# Nanobody variants against a sulfurtransferase TusE homolog

The nanobody covered a largely acidic surface of the sulfurtransferase TusE homolog. It comprised the N-terminal strands, an adjoining loop and one face of a helix, with an arginine reaching in from a later helix. Every structure and binding outcome described here is a prediction, with no affinity measurement behind it.

Target sequence: MTMEAVIANRPVEVNEQGYLLDMNQWDKEIARGIALEEGIELTDRHFEVLNYLRKEQESGTALSIRRVGKSGVVDIKEFYALFPEGPLKKASRIAGIPKPASCI

Starting nanobody: QLQLVESGGGLVQAGGSLRLSCTASGRAFSMGWFRQGPGKEREFVARILWNGFIYYYADSVKGRFTISRDNAKNTLYLQMNSLKSEDTAVYYCAAVLGLAPGSFAPIDSWGKGTRVTVSS

Residues are numbered sequentially along each chain, without an antibody numbering scheme. In the starting model, binder F53, Y55 and Y57, in and just after CDR2, formed backbone hydrogen bonds with target A8, V6 and E4, respectively. Binder F29, R47, L49 and Y56 gathered around E37 on the target helix, while F104 in CDR3 lay against target M3, E16 and Q17.

Each variant carried a single mutation relative to its parent, the best design at that point, and was compared with that parent.

## CDR2 beside the target helix

Changing N to I at position 51, in the CDR2 loop, was predicted to be tolerated, with binding about the same. The asparagine had only grazed target L36. Isoleucine could in principle offer that leucine a hydrophobic partner, but the variant could not be placed reliably on the target, so its contacts remained unknown. The starting design stayed as the parent.

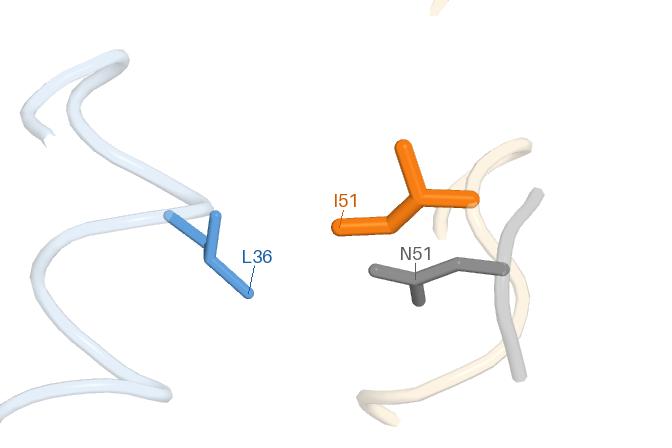
N to I at position 51 near target L36, with the old side chain gray, the new one orange and target residues blue, as in every close-up. The close-ups each come from a single predicted structure, whose polar contacts are dashed; only those that persist from model to model count as bonds in the text.

The variant with L to F at position 49, earlier in CDR2, was predicted to bind more weakly. Leucine had rested against target E37, and no dependable arrangement emerged for phenylalanine. A larger, rigid ring may have fitted poorly among the binder residues surrounding that glutamate. Leucine was retained.

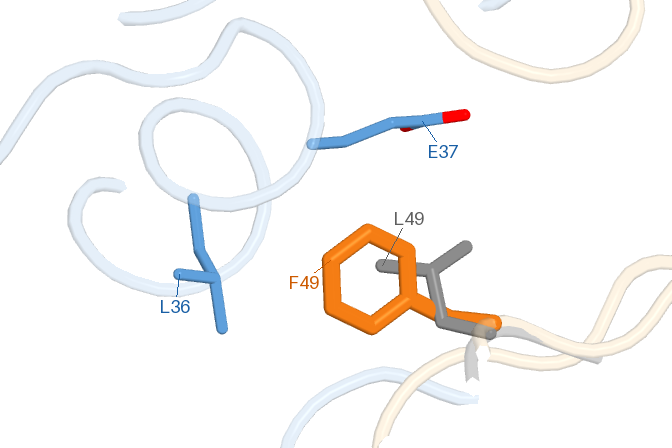
L to F at position 49, with target L36 and E37.

## CDR3 at the rim

Mutating A to Y at position 100 in CDR3 was expected to leave affinity essentially unchanged. Neither residue made a consistent contact with the target, so the added aromatic surface apparently had nothing to engage. The mutation was not carried forward.

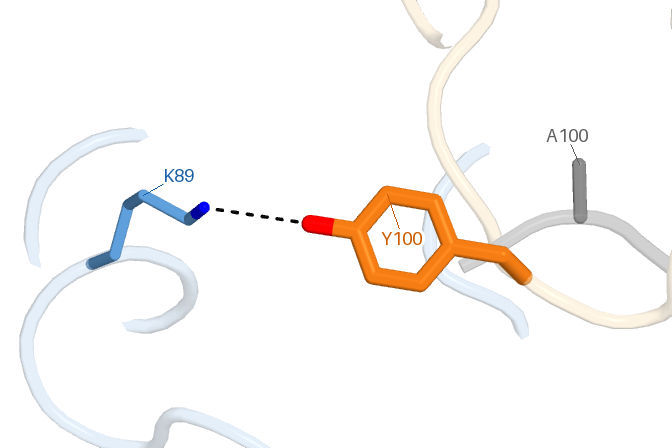
A to Y at position 100, with target K89.

Further along the loop, G to Y at position 102 was equivalent to the parent by the score. Glycine had made only glancing contact with target E37, E38 and R93. The tyrosine model was too uncertain to show how the ring was accommodated, leaving the neutral result unexplained. Glycine stayed.

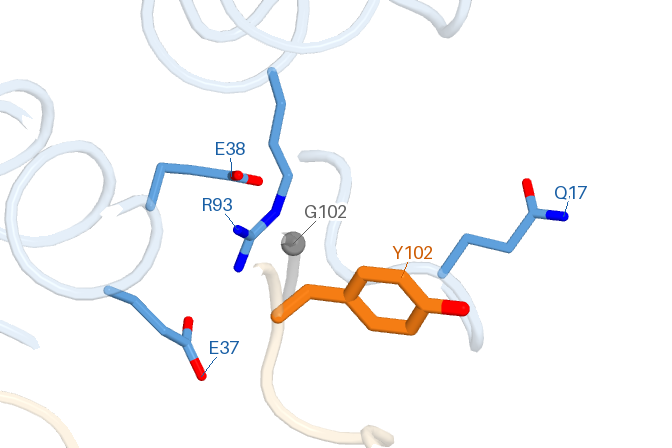
G to Y at position 102, with target Q17, E37, E38 and R93.

## CDR2 along the target strand

The F to Y mutation at position 53 was expected to enhance affinity, and this variant became the parent. Phenylalanine had lain against target I7, A8 and G33, with a backbone hydrogen bond to A8. Tyrosine preserved all of these and also reached target L36. That extra reach may have helped in this comparison, though it did not establish a need for a large residue, and no hydrogen bond to the target was seen for the new hydroxyl.

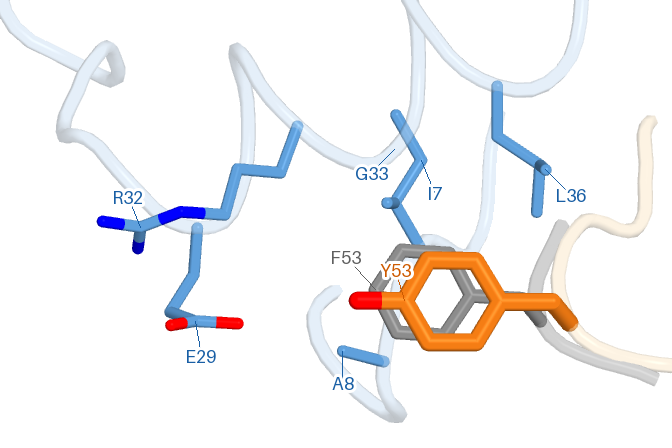
F to Y at position 53, with target I7, A8, G33 and L36.

Replacing Y with T at position 55 was predicted to boost binding and was carried forward alongside Y53. Tyrosine had both packed against target V6 and paired with its backbone. Threonine kept only the backbone bond, and binder Y53 lost its bond to target A8 in this model. The contacts therefore did not explain the gain. One possibility is that threonine, a beta-branched residue that favors extended backbones, suited the strand pairing.

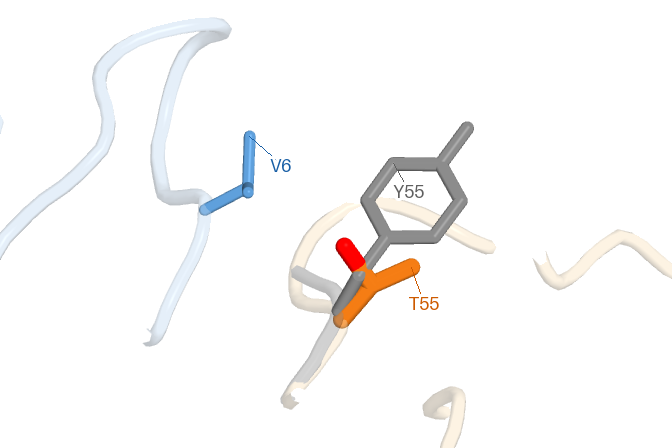
Y to T at position 55, with target V6.

Between those sites, I to R at position 54 was predicted to be severely damaging. Isoleucine had contacted target I7 and E37, spanning the strand and the helix, whereas the arginine variant gave no reliable binding geometry. A positive charge might seem attractive near a glutamate, but this position probably needed compact hydrophobic packing that a long, charged side chain could not supply. The parent kept I54.

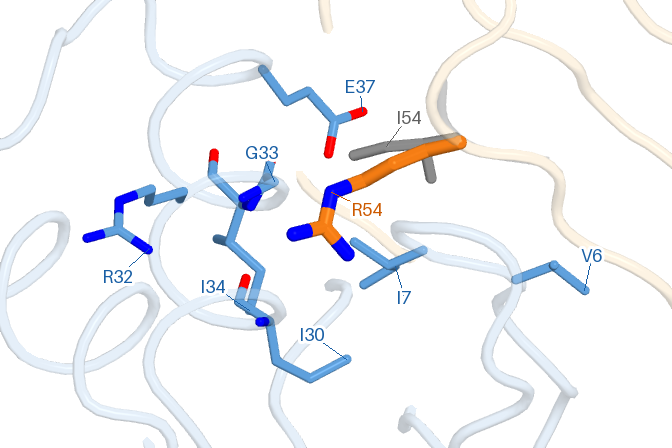
I to R at position 54, overlaid on the parent's pose, with target I7, G33, I34 and E37.

## CDR3 and the target glutamates

The mutation of P to N at position 101 in CDR3 was predicted to be neutral. Proline had leaned on target E38 at the end of the helix, while asparagine found no lasting partner. Losing this contact at no evident cost suggested that it contributed little in this parent. The mutation was set aside.

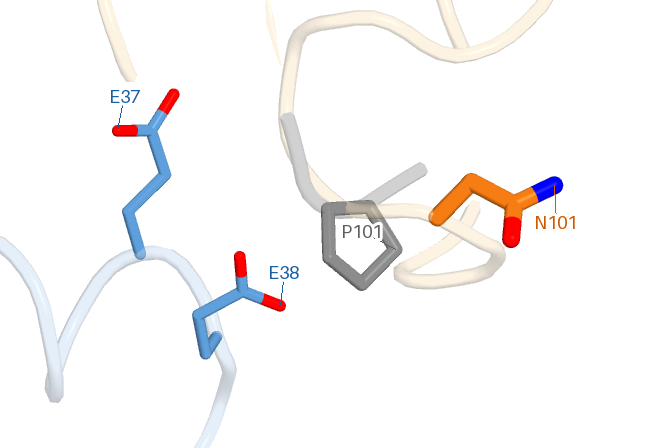
P to N at position 101, with target E37 and E38.

With P to K at position 101, the nanobody was predicted to bind about as tightly as its parent. Lysine also gave up the contact with target E38 and formed no stable salt bridge in its place. Nearby negative charge was apparently insufficient to hold this flexible side chain, and proline remained.

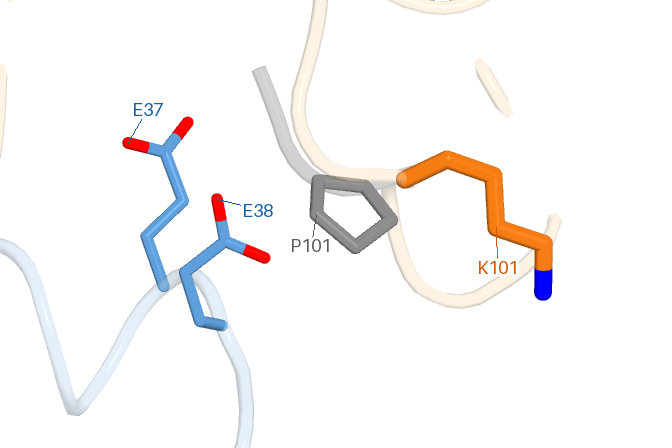
P to K at position 101, with target E37 and E38.

Changing F to K at position 104, later in CDR3, was predicted to be tolerated without improving binding. Phenylalanine had packed against target E16, and lysine maintained that contact while adding a salt bridge to it. The attraction may have been offset by the cost of taking water away from charged groups, or by the loss of hydrophobic surface. The parent was unchanged.

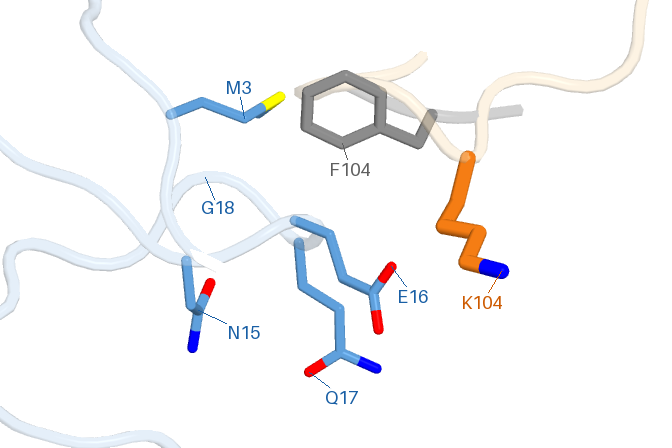
F to K at position 104, with target M3, E16 and Q17.

## Between the target's strands and helices

The Y to H mutation at position 56, just after CDR2, was expected to reduce affinity sharply. Tyrosine had nestled against target M3, A5, V14 and E37 and formed hydrogen bonds with E37 and R93. The histidine variant could not be positioned with confidence. Although aromatic and capable of hydrogen bonding, histidine is shorter and more polar, and probably could not both fill the space and reach those partners. Y56 was kept.

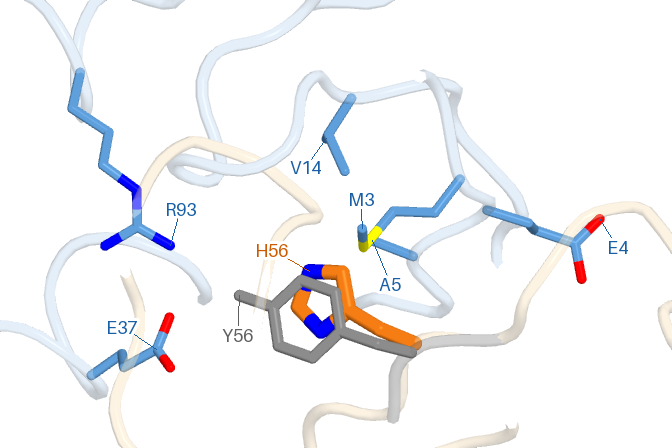
Y to H at position 56, overlaid on the parent's pose, with target M3, A5, V14, E37 and R93.

## CDR3 against the target loop

The variant carrying S to Y at position 103 was inferior by the score and was dropped. Serine had just brushed target E16, whereas tyrosine packed against both M3 and E16. The added contact did not account for the result, although fitting a bulky ring here may have strained CDR3.

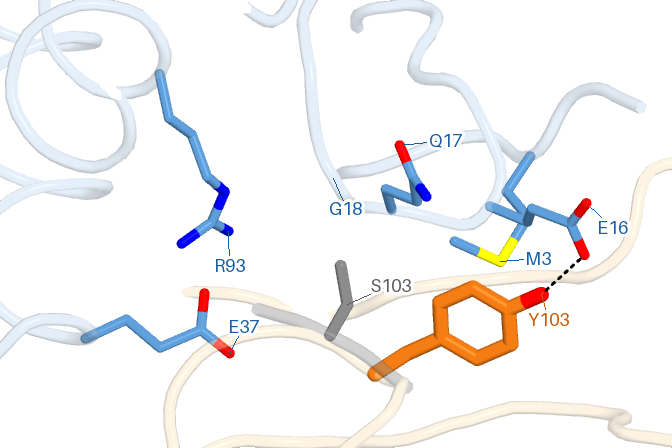
S to Y at position 103, with target M3, E16, Q17 and G18.

Mutating S to P at position 103 was predicted to be advantageous, and P103 joined Y53 and T55 in the parent. In place of serine's faint contact with target E16, proline fitted against M3, E16, Q17 and G18. Binder L99 also gained a contact with target E38. Because proline's small ring restricts the backbone, it may have held CDR3 in a shape that matched the target loop, something tyrosine's bulk would not provide.

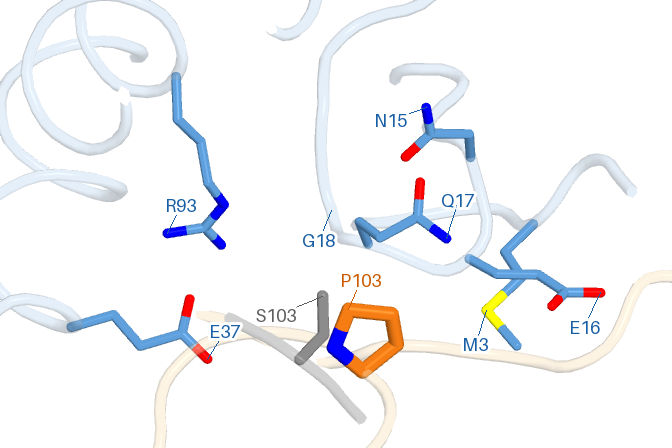
S to P at position 103, with target M3, E16, Q17 and G18.

## Along the face of the target helix

With Y to V at position 53 in CDR2, the nanobody was predicted to bind more tightly, and valine was carried forward. In this parent's model, tyrosine had contacted target G33 and L36 and made the backbone bond to A8. Valine retained only the G33 contact in this comparison, so the contacts did not explain the improvement. Its preference for a strand conformation may have mattered. Tyrosine had outranked phenylalanine, but an aromatic ring was evidently dispensable here.

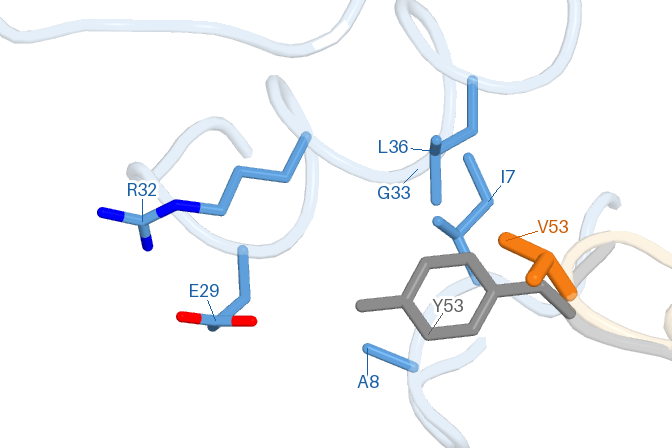
Y to V at position 53, with target I7, A8, G33 and L36.

In CDR3, P to Y at position 101 was predicted to diminish binding greatly. Proline had by now lain against target E37 and E38. Tyrosine touched E38 and K90 instead, and binder V53 lost its contact with target G33. Since asparagine and lysine had been tolerated, the large ring may have shifted the binder on the helix. Those variants came from an earlier parent, however, so P101 could also have become more important once P103 was present. Proline stayed.

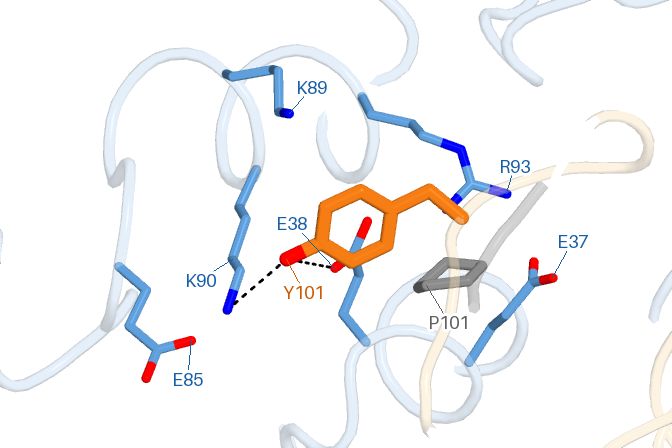
P to Y at position 101, with target E37, E38 and K90.

The variant with Y to M at position 56 was far inferior by the score and was discarded. Tyrosine had packed against target A5, V14 and E37 while hydrogen bonding to E37 and R93, and no trustworthy complex was obtained with methionine. Methionine is hydrophobic but lacks both the ring and the hydroxyl. Together with the histidine result, this suggested that the site depended on tyrosine's combination of shape, reach and polar tip.

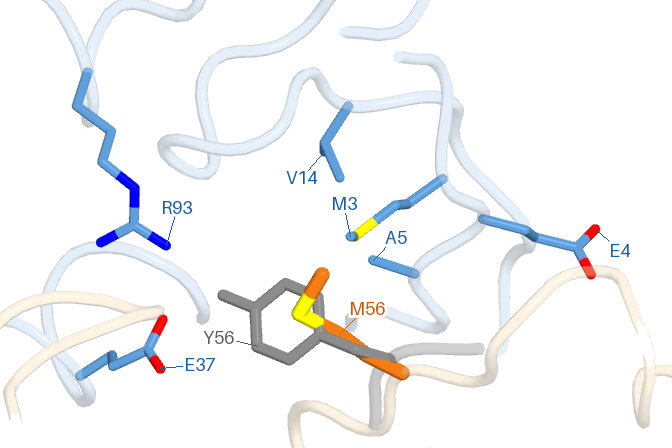
Y to M at position 56, with target A5, V14, E37 and R93.

Changing L to G at position 49 in CDR2 was expected to reduce affinity. Leucine's contact with target E37 disappeared, and glycine made no consistent contact of its own. Binder I54 gained a contact with target I34, which apparently did not compensate. With phenylalanine also disfavored, the position seemed to suit a side chain of intermediate size, and leucine was retained.

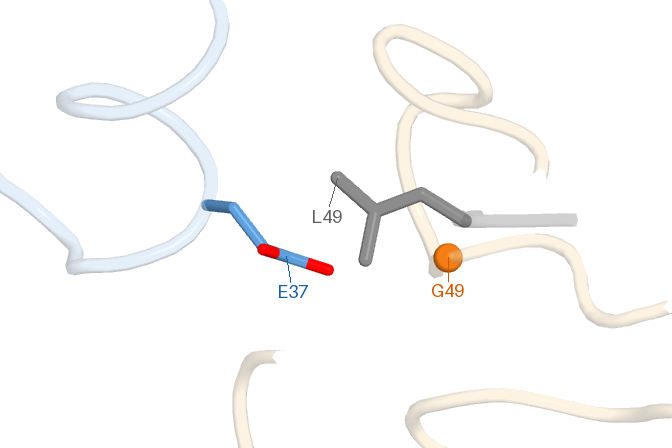
L to G at position 49, with target E37.

## CDR3 near the target's N terminus

The F to L mutation at position 104 was predicted to boost binding and was adopted. Phenylalanine had contacted target M1, M3 and E16, and leucine kept M3 and E16. A smaller aliphatic group may have fitted more comfortably against M3 and the nonpolar stem of E16. This reading was consistent with the neutral lysine variant, which had engaged E16 without packing against M3.

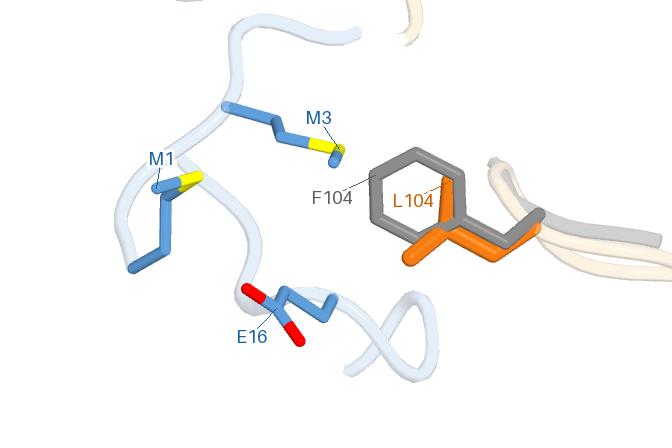
F to L at position 104, with target M1, M3 and E16.

## The interface as a whole

The L104 variant was the best design overall and was predicted to bind far more tightly than the starting nanobody. It carried F to V at position 53 (by way of tyrosine), Y to T at position 55, S to P at position 103 and F to L at position 104.

Final nanobody: QLQLVESGGGLVQAGGSLRLSCTASGRAFSMGWFRQGPGKEREFVARILWNGVITYYADSVKGRFTISRDNAKNTLYLQMNSLKSEDTAVYYCAAVLGLAPGPLAPIDSWGKGTRVTVSS

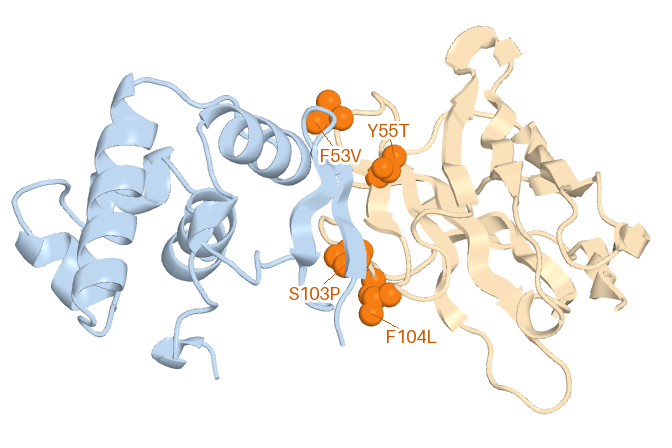
The final complex, with the target pale blue, the binder pale orange and side chains that differ from the start shown as orange spheres.

The final interface was modelled with confidence. Binder T55 and Y57 paired with the backbone of target V6 and E4, with binder F44 and K62 resting on target M3 and E4 nearby. Binder V53 covered target G33 and, in this model, L36. Target E37 was surrounded by binder L49, I54, Y56 and P101, and formed hydrogen bonds with Y56 and the backbone of G102. Elsewhere in CDR3, L99 and P101 met target E38, while P103 and L104 covered target M3 and the loop around E16.

For this target, the predictions favored a binder that paired with the N-terminal strand and enclosed E37 with closely fitting side chains. They favored keeping tyrosine at binder position 56 and medium-sized aliphatic residues at 49 and 54. Small beta-branched residues were preferred at 53 and 55, proline at 103 and leucine at 104. They argued against arginine at 54, histidine or methionine at 56, tyrosine at 101 or 103, and either phenylalanine or glycine at 49. Despite the acidic surface, none of the added positive charges improved predicted binding, and compact side chains with a good fit generally fared better than added bulk.